# Fitting an antibody to an archaeal cupin

Our target was a cupin type-2 domain protein from a Candidatus Bathyarchaeota archaeon. Its binding site combined strands and loops, with charged residues around a partly hydrophobic patch.

Target sequence: MEEESMIRVLRTGRESRELLPRDATGGLKVGLTCLAPGENVGAHSTGQNEEVLVVLAGRGLLRADGGEHEISEGCVAYIGPWTEHDVVNTGDGTLAYIYVVAPVGR

Starting antibody Fv: VH: QVQLVQSGAEVKKPGSSVKVSCKASGGIFRLMSISWVRQAPGQGLEWMGGIDNYSDTINYAQKFQGRVTITADESTSTAYMELSSLRSEDTAVYYCARNQDRLGTGLFIDVWGQGTMVTVSS VL: QSVLTQPPSVSGAPGQRVTISCTGGNSIDIGDNDVHWYQQLPGAAPKLLIYGSRNRASGVPDRFSGSQSGTSASLAITGLQADDEADYYCQSSDDILGLIFFGGGTQLTVL

Predicted structure:
């Protein structure tokens, strides 16, 4: 924990990037993912973590638990631990979302 | 589709350090989990440790705790393994490898780098 | 730490079936789905054969199969061919601690 301000304000930009690495917070990892039309991030599991996605622009699908969930600007999605999921851009513009990943049990 | 390309062979003296790089392509690096595995001449595979970029978690095999440092640089899609206080028995091929977990099978390795020979001799 | 135990060597004639065992120590969970298998040809990096105890990796022929029972897992190779001559490794993990463990390897000779 730094002795500096406990408040940090960041701009996301327009390209995928990490905003707050886990070791710079009390346990959160925060970043921006930008997907071109038809792109997906690839299936992966949350493991011992939980994840929140906040969609800033565009639309797509969150594939999880054998199902598909539509997501678009203004959607907030929660993905619990040990959940395999994928995010797919099904729109014709950029799908941009914030991801927040935190360990379970903190 | 994912490929891992490692840095070239190294010859080192005892007591020094080596840092091997592993550049990934064909996937989303921030979601990759990368292992480091070594193999001494005529010997089996030995897991040294790994980094999970999704959660920023690093784990080391107990044997290497304190001598190995694993890092990753997202801007270059490159993972690194540094082994310090080298001894002759550290002479081995060092592999980086991408971990996967499908349907709760536990961690397995689906992509291997080409290997980096590190020779430790006086 | 626990050790995965494999026989140091096995052999078979072309066309025959061989099996390679992988037996866990006291703290490794060789249960229903946590053993993976790798082939390493001479001079090459290892390659994945079987994951999740019984699922073949892409491009692996049907004559390679995996199974498990209790604390033991097996890799079976049928229709043995000369180019199956290689080293074979089993592997398991501790997913809570994020650790990976390899067996000692088995040298397969085709006579």
């Amino acid at each position: 924990m730094e002795e500096e301000s406990m408040i940090r304000v960041l701009r996301t930009g327009r390209e995928s990037r990490e905003l707050l690495p886990r070791d710079a917070t009390g346990g959160l990892k925060v970043g921006l993912t930008c997907l071109a039309p038809g792109e997906n991030v690839g299936a992966h599991s949350t493991g011992q973590n939980e994840e929140v996605l906040v969609v800033l622009a565009g639309r797509g699908l969150l594939r999880a638990d054998g199902g598909e969930h539509e997501i678009s600007e203004g959607c907030v999605a929660y993905i619990g631990p040990w959940t395999e999921h994928d995010v797919v851009n099904t729109g014709d513009g950029t799908l941009a979302y914030i991801y927040v990943v935190a360990p379970v049990g903190r | 589709q994912v490929q891992l390309v490692q840095s070239g062979a190294e010859v080192k003296k005892p007591g020094s350090s080596v840092k091997v790089s592993c550049k990934a392509s064909g996937g989303i690096f921030r979601l990759m989990s990368i292992s480091w595995v070594r193999q001494a001449p005529g010997q089996g595979l030995e897991w040294m440790g790994g980094i999970d970029n999704y959660s920023d978690t690093i784990n080391y095999a107990q044997k290497f705790q304190g001598r190995v440092t694993i890092t990753a640089d997202e801007s270059t899609s490159t993972a690194y393994m540094e082994l310090s206080s080298l001894r002759s028995e550290d002479t081995a091929v060092y592999y980086c490898a991408r971990n996967q977990d499908r349907l709760g099978t536990g961690l397995f390795i689906d992509v291997w780098g080409q290997g980096t020979m590190v020779t430790v001799s006086s | 730490q626990s050790v995965l135990t494999q026989p140091p060597s096995v052999s078979g004639a072309p066309g025959q079936r061989v099996t390679i065992s992988c037996t866990g120590g006291n703290s490794i969970d060789i249960g229903d789905n946590d053993v993976h298998w790798y082939q390493q040809l001479p001079g090459a990096a290892p390659k994945l054969l079987i994951y999740g105890s019984r699922n073949r990796a892409s491009g692996v022929p049907d004559r390679f199969s995996g199974s498990q029972s209790g604390t033991s897992a097996s890799l079976a190779i049928t229709g043995l061919q000369a180019d199956d001559e290689a080293d074979y490794y089993c592997q398991s993990s501790d997913d809570i601690l994020g650790l990976i463990f390899f067996g000692g390897g088995t040298q397969l000779t085709v006579l």

Every structure and outcome here was computed, with predicted complexes judged at their interface and nothing measured. Numbering runs sequentially along each chain. Antibody residues carry a heavy-chain or light-chain label, and all others are the target's.

## Design 1

We began with heavy-chain tyrosine 54 to phenylalanine, heavy-chain arginine 102 to glycine and light-chain aspartate 95 to proline. The tyrosine had hydrogen-bonded to Glu51 and lain against His44, Thr46 and Val101, while the others only grazed the target.

Predicted binding weakened sharply, so the starting antibody remained the current lead. No reliable complex emerged to reveal the cause.

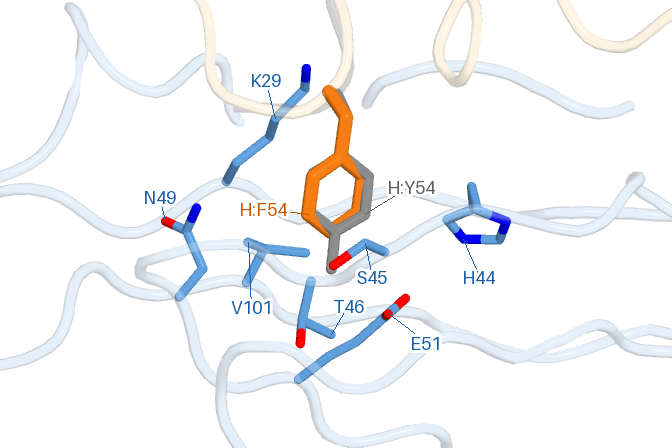
Heavy-chain tyrosine 54 to phenylalanine near His44 and Glu51, with old side chains gray, new ones orange and target residues blue. Dashes in these pictures mark polar contacts in a single prediction; the discussion ignores those that don't recur across predictions.

## Design 2

Next came heavy-chain aspartate 101 to leucine and arginine 102 to proline, both in CDR-H3. The aspartate had no lasting contact, and the arginine brushed Glu84.

The pair was predicted to strengthen binding and became the current lead. Neither newcomer held the target, though heavy-chain Asp56 gained a salt bridge with Arg22. Perhaps the benefit came through loop shape.

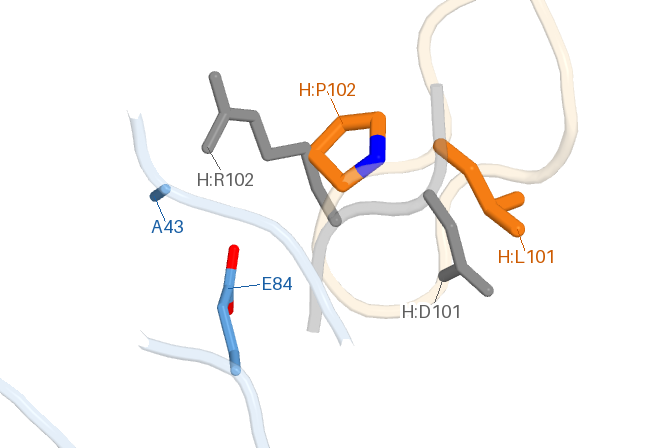
Heavy-chain aspartate 101 to leucine and arginine 102 to proline, with Ala43 and Glu84.

## Design 3

Here we had heavy-chain leucine 31 to histidine, tyrosine 54 to histidine and glutamine 100 to arginine. The leucine had touched Val41 and His44, the tyrosine had bonded to Glu51, and the glutamine had no regular partner.

Binding was predicted to weaken greatly, with no dependable docking. Possibly the shorter histidine could not fill the tyrosine's place.

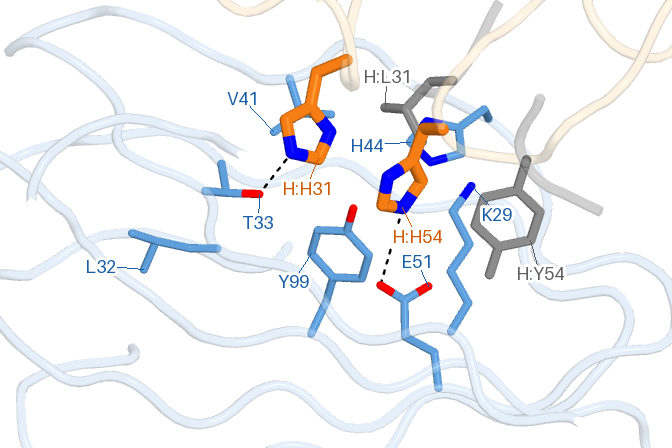
Heavy-chain leucine 31 and tyrosine 54 to histidine, near Val41, His44 and Glu51.

## Design 4

Heavy-chain tyrosine 54 to histidine returned, with heavy-chain isoleucine 28 to leucine and serine 55 to leucine. The isoleucine had rested on Val41, and the serine skimmed Arg22 and Asn49.

Again predicted binding was far weaker and the placement unreliable. Suspicion fell on the shared histidine.

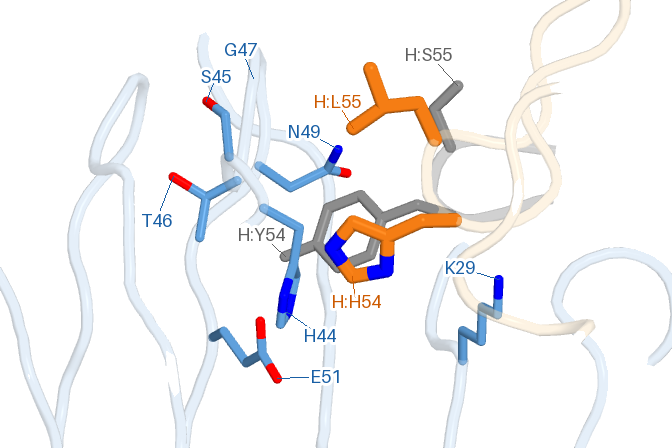
Heavy-chain tyrosine 54 to histidine and serine 55 to leucine, near His44, Thr46 and Glu51.

## Design 5

This design combined heavy-chain asparagine 53 to leucine, heavy-chain leucine 103 to lysine and light-chain aspartate 94 to glutamate. The asparagine's backbone had bonded to Lys29, the leucine grazed Glu84, and the aspartate lacked a stable contact.

Together they were predicted to weaken binding. The lysine merely brushed Trp82, and heavy-chain Tyr54 lost its backbone bond to Lys29, a possible cause.

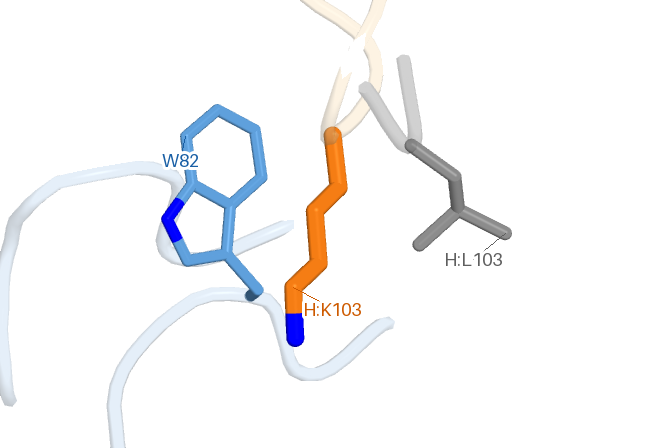
Heavy-chain leucine 103 to lysine beside Trp82, with the old binder overlaid on the new pose.

## Design 6

Now consider heavy-chain leucine 31 to histidine, serine 55 to leucine and glutamine 100 to arginine. Of the old residues, only the leucine had substantial contacts, with Val41 and His44.

Predicted binding strengthened, making this the current lead. The antibody shifted: the histidine added Tyr99, the new leucine met Thr46, and the arginine reached Ala43 and formed a salt bridge with Glu84. Any of these might have helped. Unlike design 3, this one kept heavy-chain Tyr54.

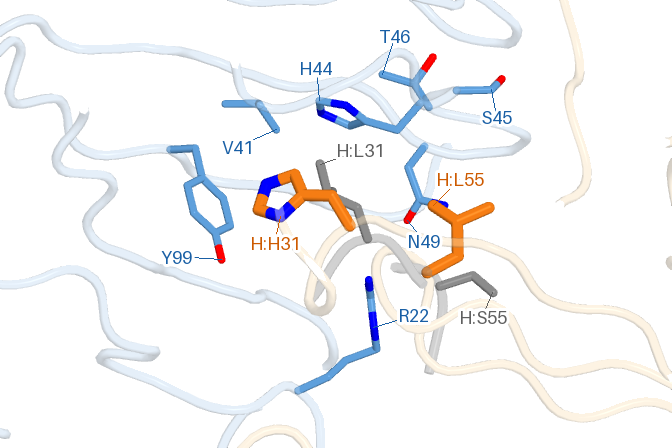
Heavy-chain leucine 31 to histidine and serine 55 to leucine, near Val41, Thr46 and Tyr99.

## Design 7

Then came heavy-chain isoleucine 28 to threonine and leucine 101 to phenylalanine. The isoleucine had held Val41 through packing and a backbone bond. The leucine now lay against Ser45 and Trp82, its backbone bonded to Glu84.

The prediction was much weaker binding, without a trustworthy complex. Added polarity beside Val41 or crowding beside Trp82 could have been responsible.

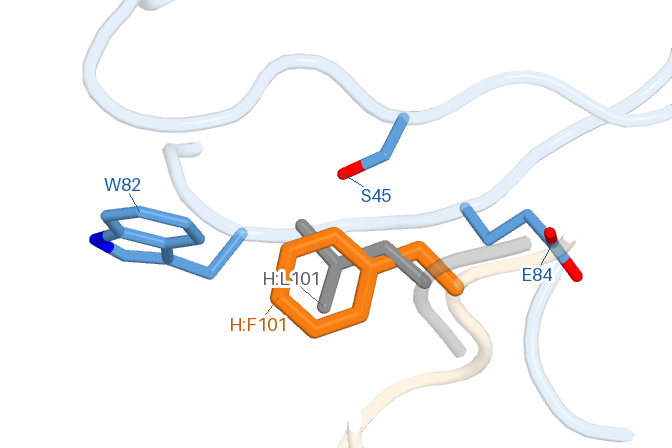
Heavy-chain leucine 101 to phenylalanine, with Ser45, Trp82 and Glu84.

## Design 8

The substitutions were heavy-chain isoleucine 28 to valine, heavy-chain aspartate 56 to glutamine and light-chain aspartate 95 to phenylalanine. The old residues had respectively touched Val41, formed salt bridges with Arg22 and Lys29, and leaned on Trp82.

These were predicted to weaken binding severely, leaving the docking uncertain. Neutral glutamine cannot form salt bridges, which offered one plausible explanation.

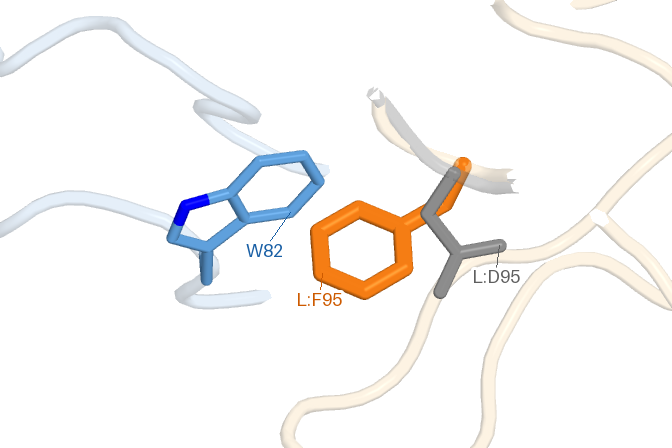
Light-chain aspartate 95 to phenylalanine beside Trp82, with the variant overlaid on the earlier pose.

## Design 9

Heavy-chain histidine 31 to phenylalanine came alone. The histidine had sat among Val41, His44 and Tyr99.

This substitution was predicted to strengthen binding and joined the current lead. Phenylalanine kept the same neighbours, and a few contacts elsewhere disappeared, so its nonpolar ring probably just suited this patch better.

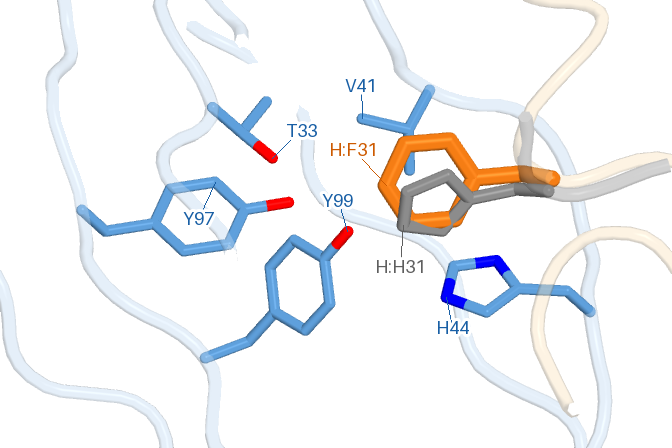
Heavy-chain histidine 31 to phenylalanine among Val41, His44 and Tyr99.

## Design 10

Three reversions followed: heavy-chain phenylalanine 31 to leucine, leucine 55 to serine and proline 102 to arginine. The outgoing residues had packed on the Tyr99 patch, on Thr46 and Asn49, and on Glu84, respectively.

Predicted binding fell steeply. Leucine missed Tyr99, and serine gave up Thr46. The arginine's new salt bridge with Glu84 apparently could not repay the lost packing.

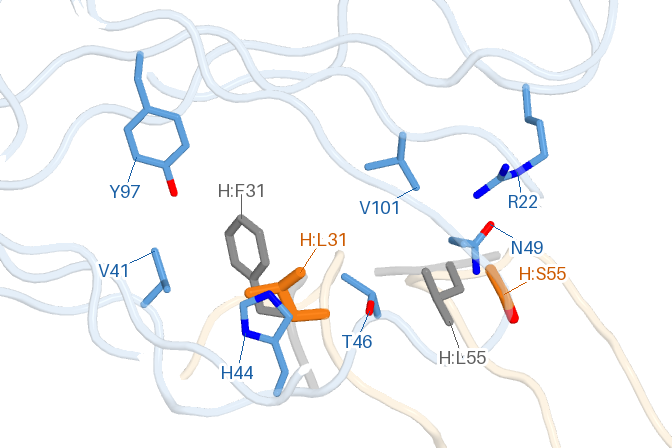
Heavy-chain phenylalanine 31 to leucine and leucine 55 to serine, near Val41, His44 and Thr46.

## Design 11

Next were heavy-chain arginine 30 to tryptophan, phenylalanine 31 to threonine and tyrosine 54 to tryptophan. The arginine had touched Ser16 and Arg17, the phenylalanine its usual patch, and the tyrosine Glu51, among others.

The set was predicted to weaken binding. The tryptophans found packing partners, and threonine bonded to Val41's backbone. Still, the Glu51 bond and the phenylalanine's packing were gone, and either may have mattered.

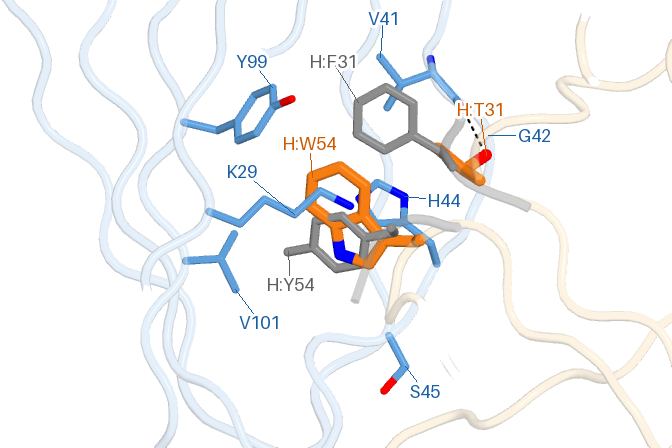
Heavy-chain phenylalanine 31 to threonine and tyrosine 54 to tryptophan, near Val41, His44 and Tyr99.

## Design 12

Consider two modest changes, heavy-chain phenylalanine 31 to tyrosine and leucine 101 to isoleucine. The old side chains had reached Tyr99 and Trp82, respectively.

A large weakening of binding was predicted. Tyrosine bonded to Thr33 but left Tyr99, while isoleucine lost Trp82, suggesting that precise shape mattered.

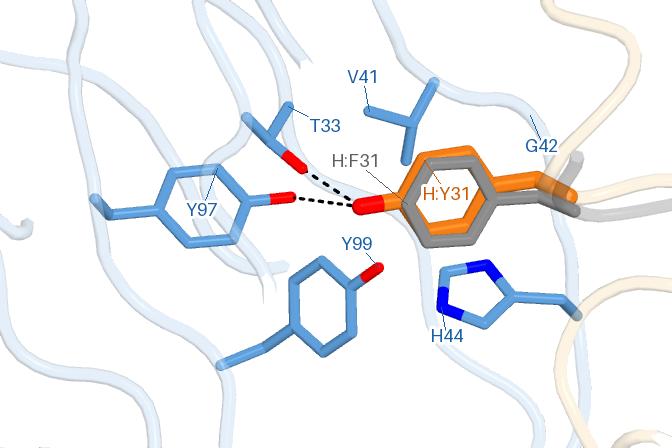
Heavy-chain phenylalanine 31 to tyrosine, with Thr33, Val41 and Tyr99.

## Design 13

Back in CDR-H3 came heavy-chain arginine 100 to tyrosine and leucine 101 to asparagine. The arginine had paired with Glu84, and the leucine covered Ser45 and Trp82.

These too were predicted to weaken binding greatly. Tyrosine touched Ala43 and asparagine hydrogen-bonded to Glu84, seemingly a poor trade for a salt bridge and hydrophobic packing.

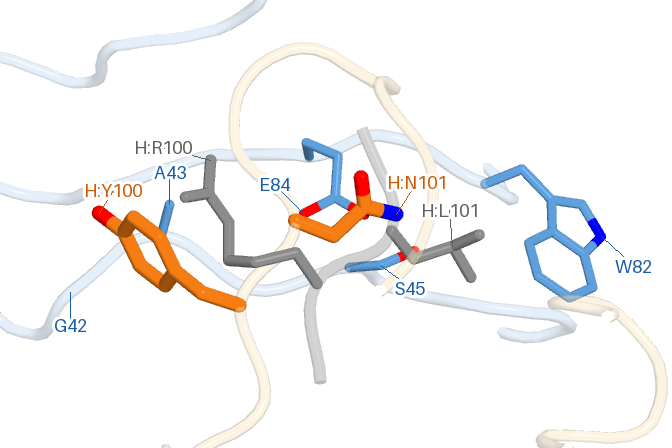
Heavy-chain arginine 100 to tyrosine and leucine 101 to asparagine, near Ala43, Trp82 and Glu84.

## Design 14

This design paired heavy-chain isoleucine 28 to leucine with light-chain aspartate 95 to asparagine. The originals had rested on Val41 and Trp82, respectively.

Stronger binding was predicted, and both entered the current lead. Each kept its partner, and the backbone bond to Val41 returned, as did heavy-chain Asp56's salt bridge with Arg22. The antibody may have seated better, though neither substitution was isolated.

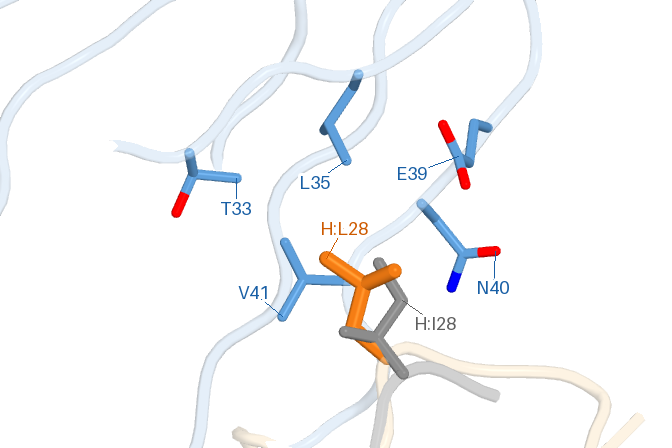
Heavy-chain isoleucine 28 to leucine near Leu35 and Val41.

## Design 15

Then we had heavy-chain proline 102 to tyrosine and light-chain asparagine 95 to methionine, replacing residues that lay against Glu84 and Trp82, respectively.

Predicted binding weakened substantially. Both contacts survived, and tyrosine even hydrogen-bonded to Glu84, but heavy-chain Arg100 lost packing and heavy-chain Leu101 its backbone bond. Proline's rigidity may have been positioning those neighbours.

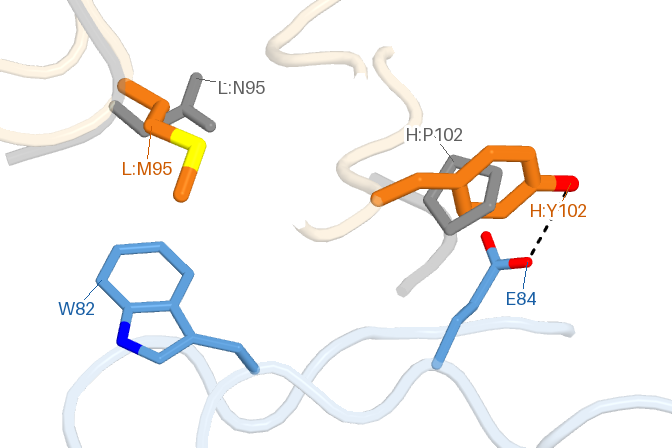
Heavy-chain proline 102 to tyrosine and light-chain asparagine 95 to methionine, with Trp82 and Glu84.

## Design 16

Here came heavy-chain leucine 28 to isoleucine, tyrosine 54 to arginine and arginine 98 to glycine. The leucine had held Val41, the tyrosine His44, Ser45, Val101 and Glu51, and the arginine grazed Ala43.

Binding was predicted to be far weaker, with no credible placement. A flexible, charged arginine may have been a poor replacement for the ring.

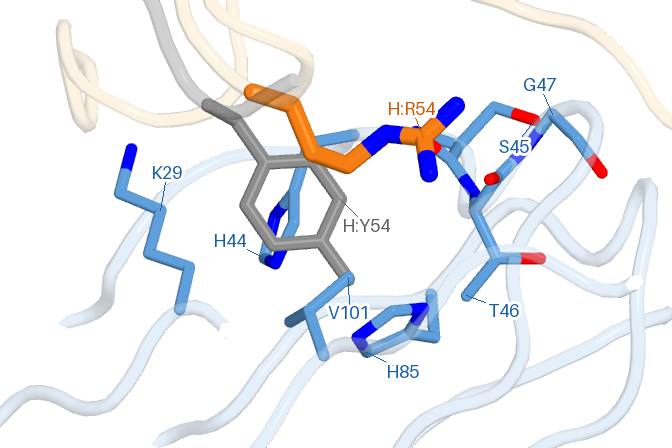
Heavy-chain tyrosine 54 to arginine near His44 and Val101, with the variant overlaid on the earlier pose.

## Design 17

Heavy-chain asparagine 53 to leucine and leucine 103 to lysine reappeared, now with light-chain isoleucine 96 to aspartate. The asparagine's backbone had bonded to Lys29, the leucine touched Asp65 and Trp82, and the isoleucine touched Trp82 and bonded through its backbone to Gln48.

The combination was predicted to strengthen binding and became the current lead. The Lys29 bond persisted, but both charged newcomers only skimmed the target, so contacts did not explain the gain. Lysine near acidic Asp65 and Glu84 might have helped in this background, which differed from design 5's.

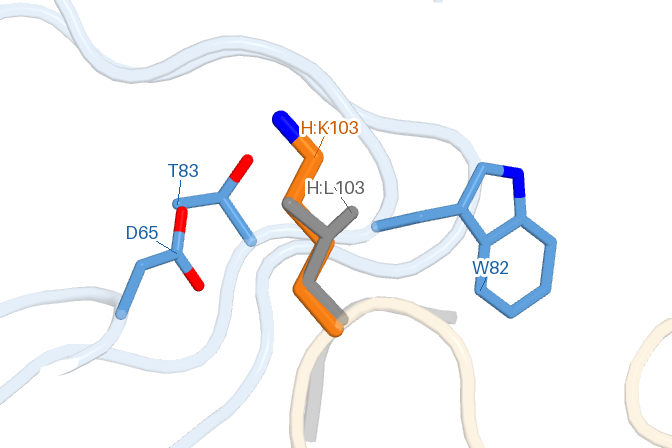
Heavy-chain leucine 103 to lysine, with Asp65, Trp82 and Thr83.

## Design 18

Heavy-chain tyrosine 54 to phenylalanine came with light-chain asparagine 95 to aspartate and aspartate 96 to isoleucine. The tyrosine had bonded to Glu51, the asparagine touched Trp82, and the aspartate grazed Gln48 and Trp82.

Predicted binding was essentially unchanged, and the current lead stood. Phenylalanine lost Glu51 and Thr46 but kept His44, Ser45 and Val101 and added Tyr99, while isoleucine restored its earlier contacts. The ring may have mattered more than the hydroxyl, although the light-chain changes could have masked a cost.

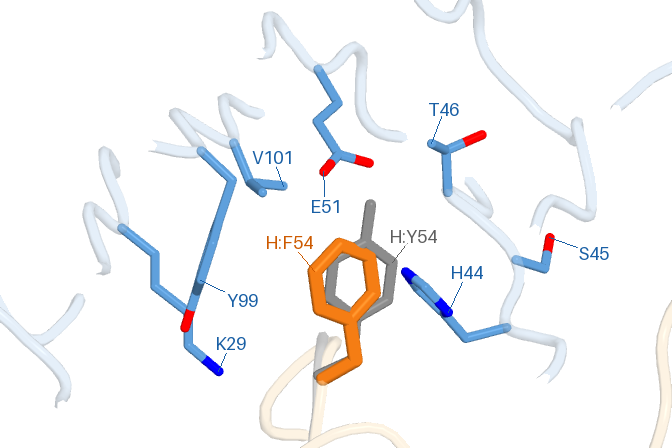
Heavy-chain tyrosine 54 to phenylalanine, with His44, Glu51, Tyr99 and Val101.

## What the target wanted

Design 17 was the overall best, with a confidently modelled interface and far stronger predicted binding than the start.

Final sequence: VH: QVQLVQSGAEVKKPGSSVKVSCKASGGLFRFMSISWVRQAPGQGLEWMGGIDLYLDTINYAQKFQGRVTITADESTSTAYMELSSLRSEDTAVYYCARNRLPKGTGLFIDVWGQGTMVTVSS VL: QSVLTQPPSVSGAPGQRVTISCTGGNSIDIGDNDVHWYQQLPGAAPKLLIYGSRNRASGVPDRFSGSQSGTSASLAITGLQADDEADYYCQSSDNDLGLIFFGGGTQLTVL

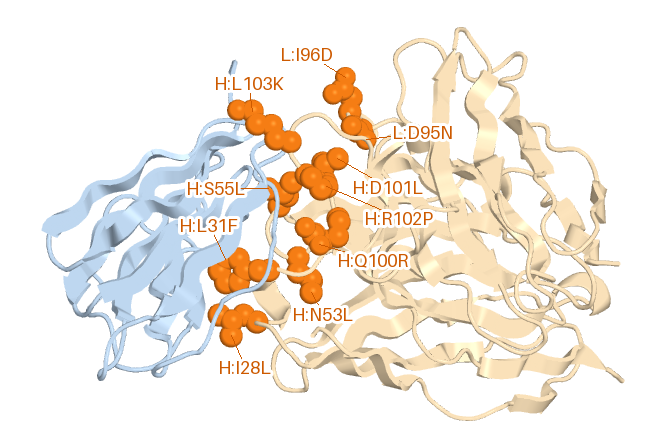
The final complex, with the target pale blue, the binder pale orange and side chains changed from the start as orange spheres.

The predictions favored nonpolar packing from heavy-chain Leu28 on Leu35 and Val41, and from heavy-chain Phe31 on Val41, His44 and Tyr99, the only gain traced to a single substitution. Heavy-chain position 54 seemed to need a six-membered aromatic ring against His44 and Val101, with tyrosine also reaching Glu51. Leucines suited heavy-chain positions 55, on Thr46, and 101, on Ser45 and Trp82, with proline at heavy-chain 102.

Around that packing, the predictions favored complementary charges: heavy-chain Asp56 facing Arg22 and Lys29, and heavy-chain Arg100 facing Glu84.

They discouraged histidine, arginine or tryptophan at heavy-chain 54, replacing heavy-chain Leu101 or Pro102, and trading close packing for an extra polar bond. Those warnings remained tentative, because each came from substitutions made together.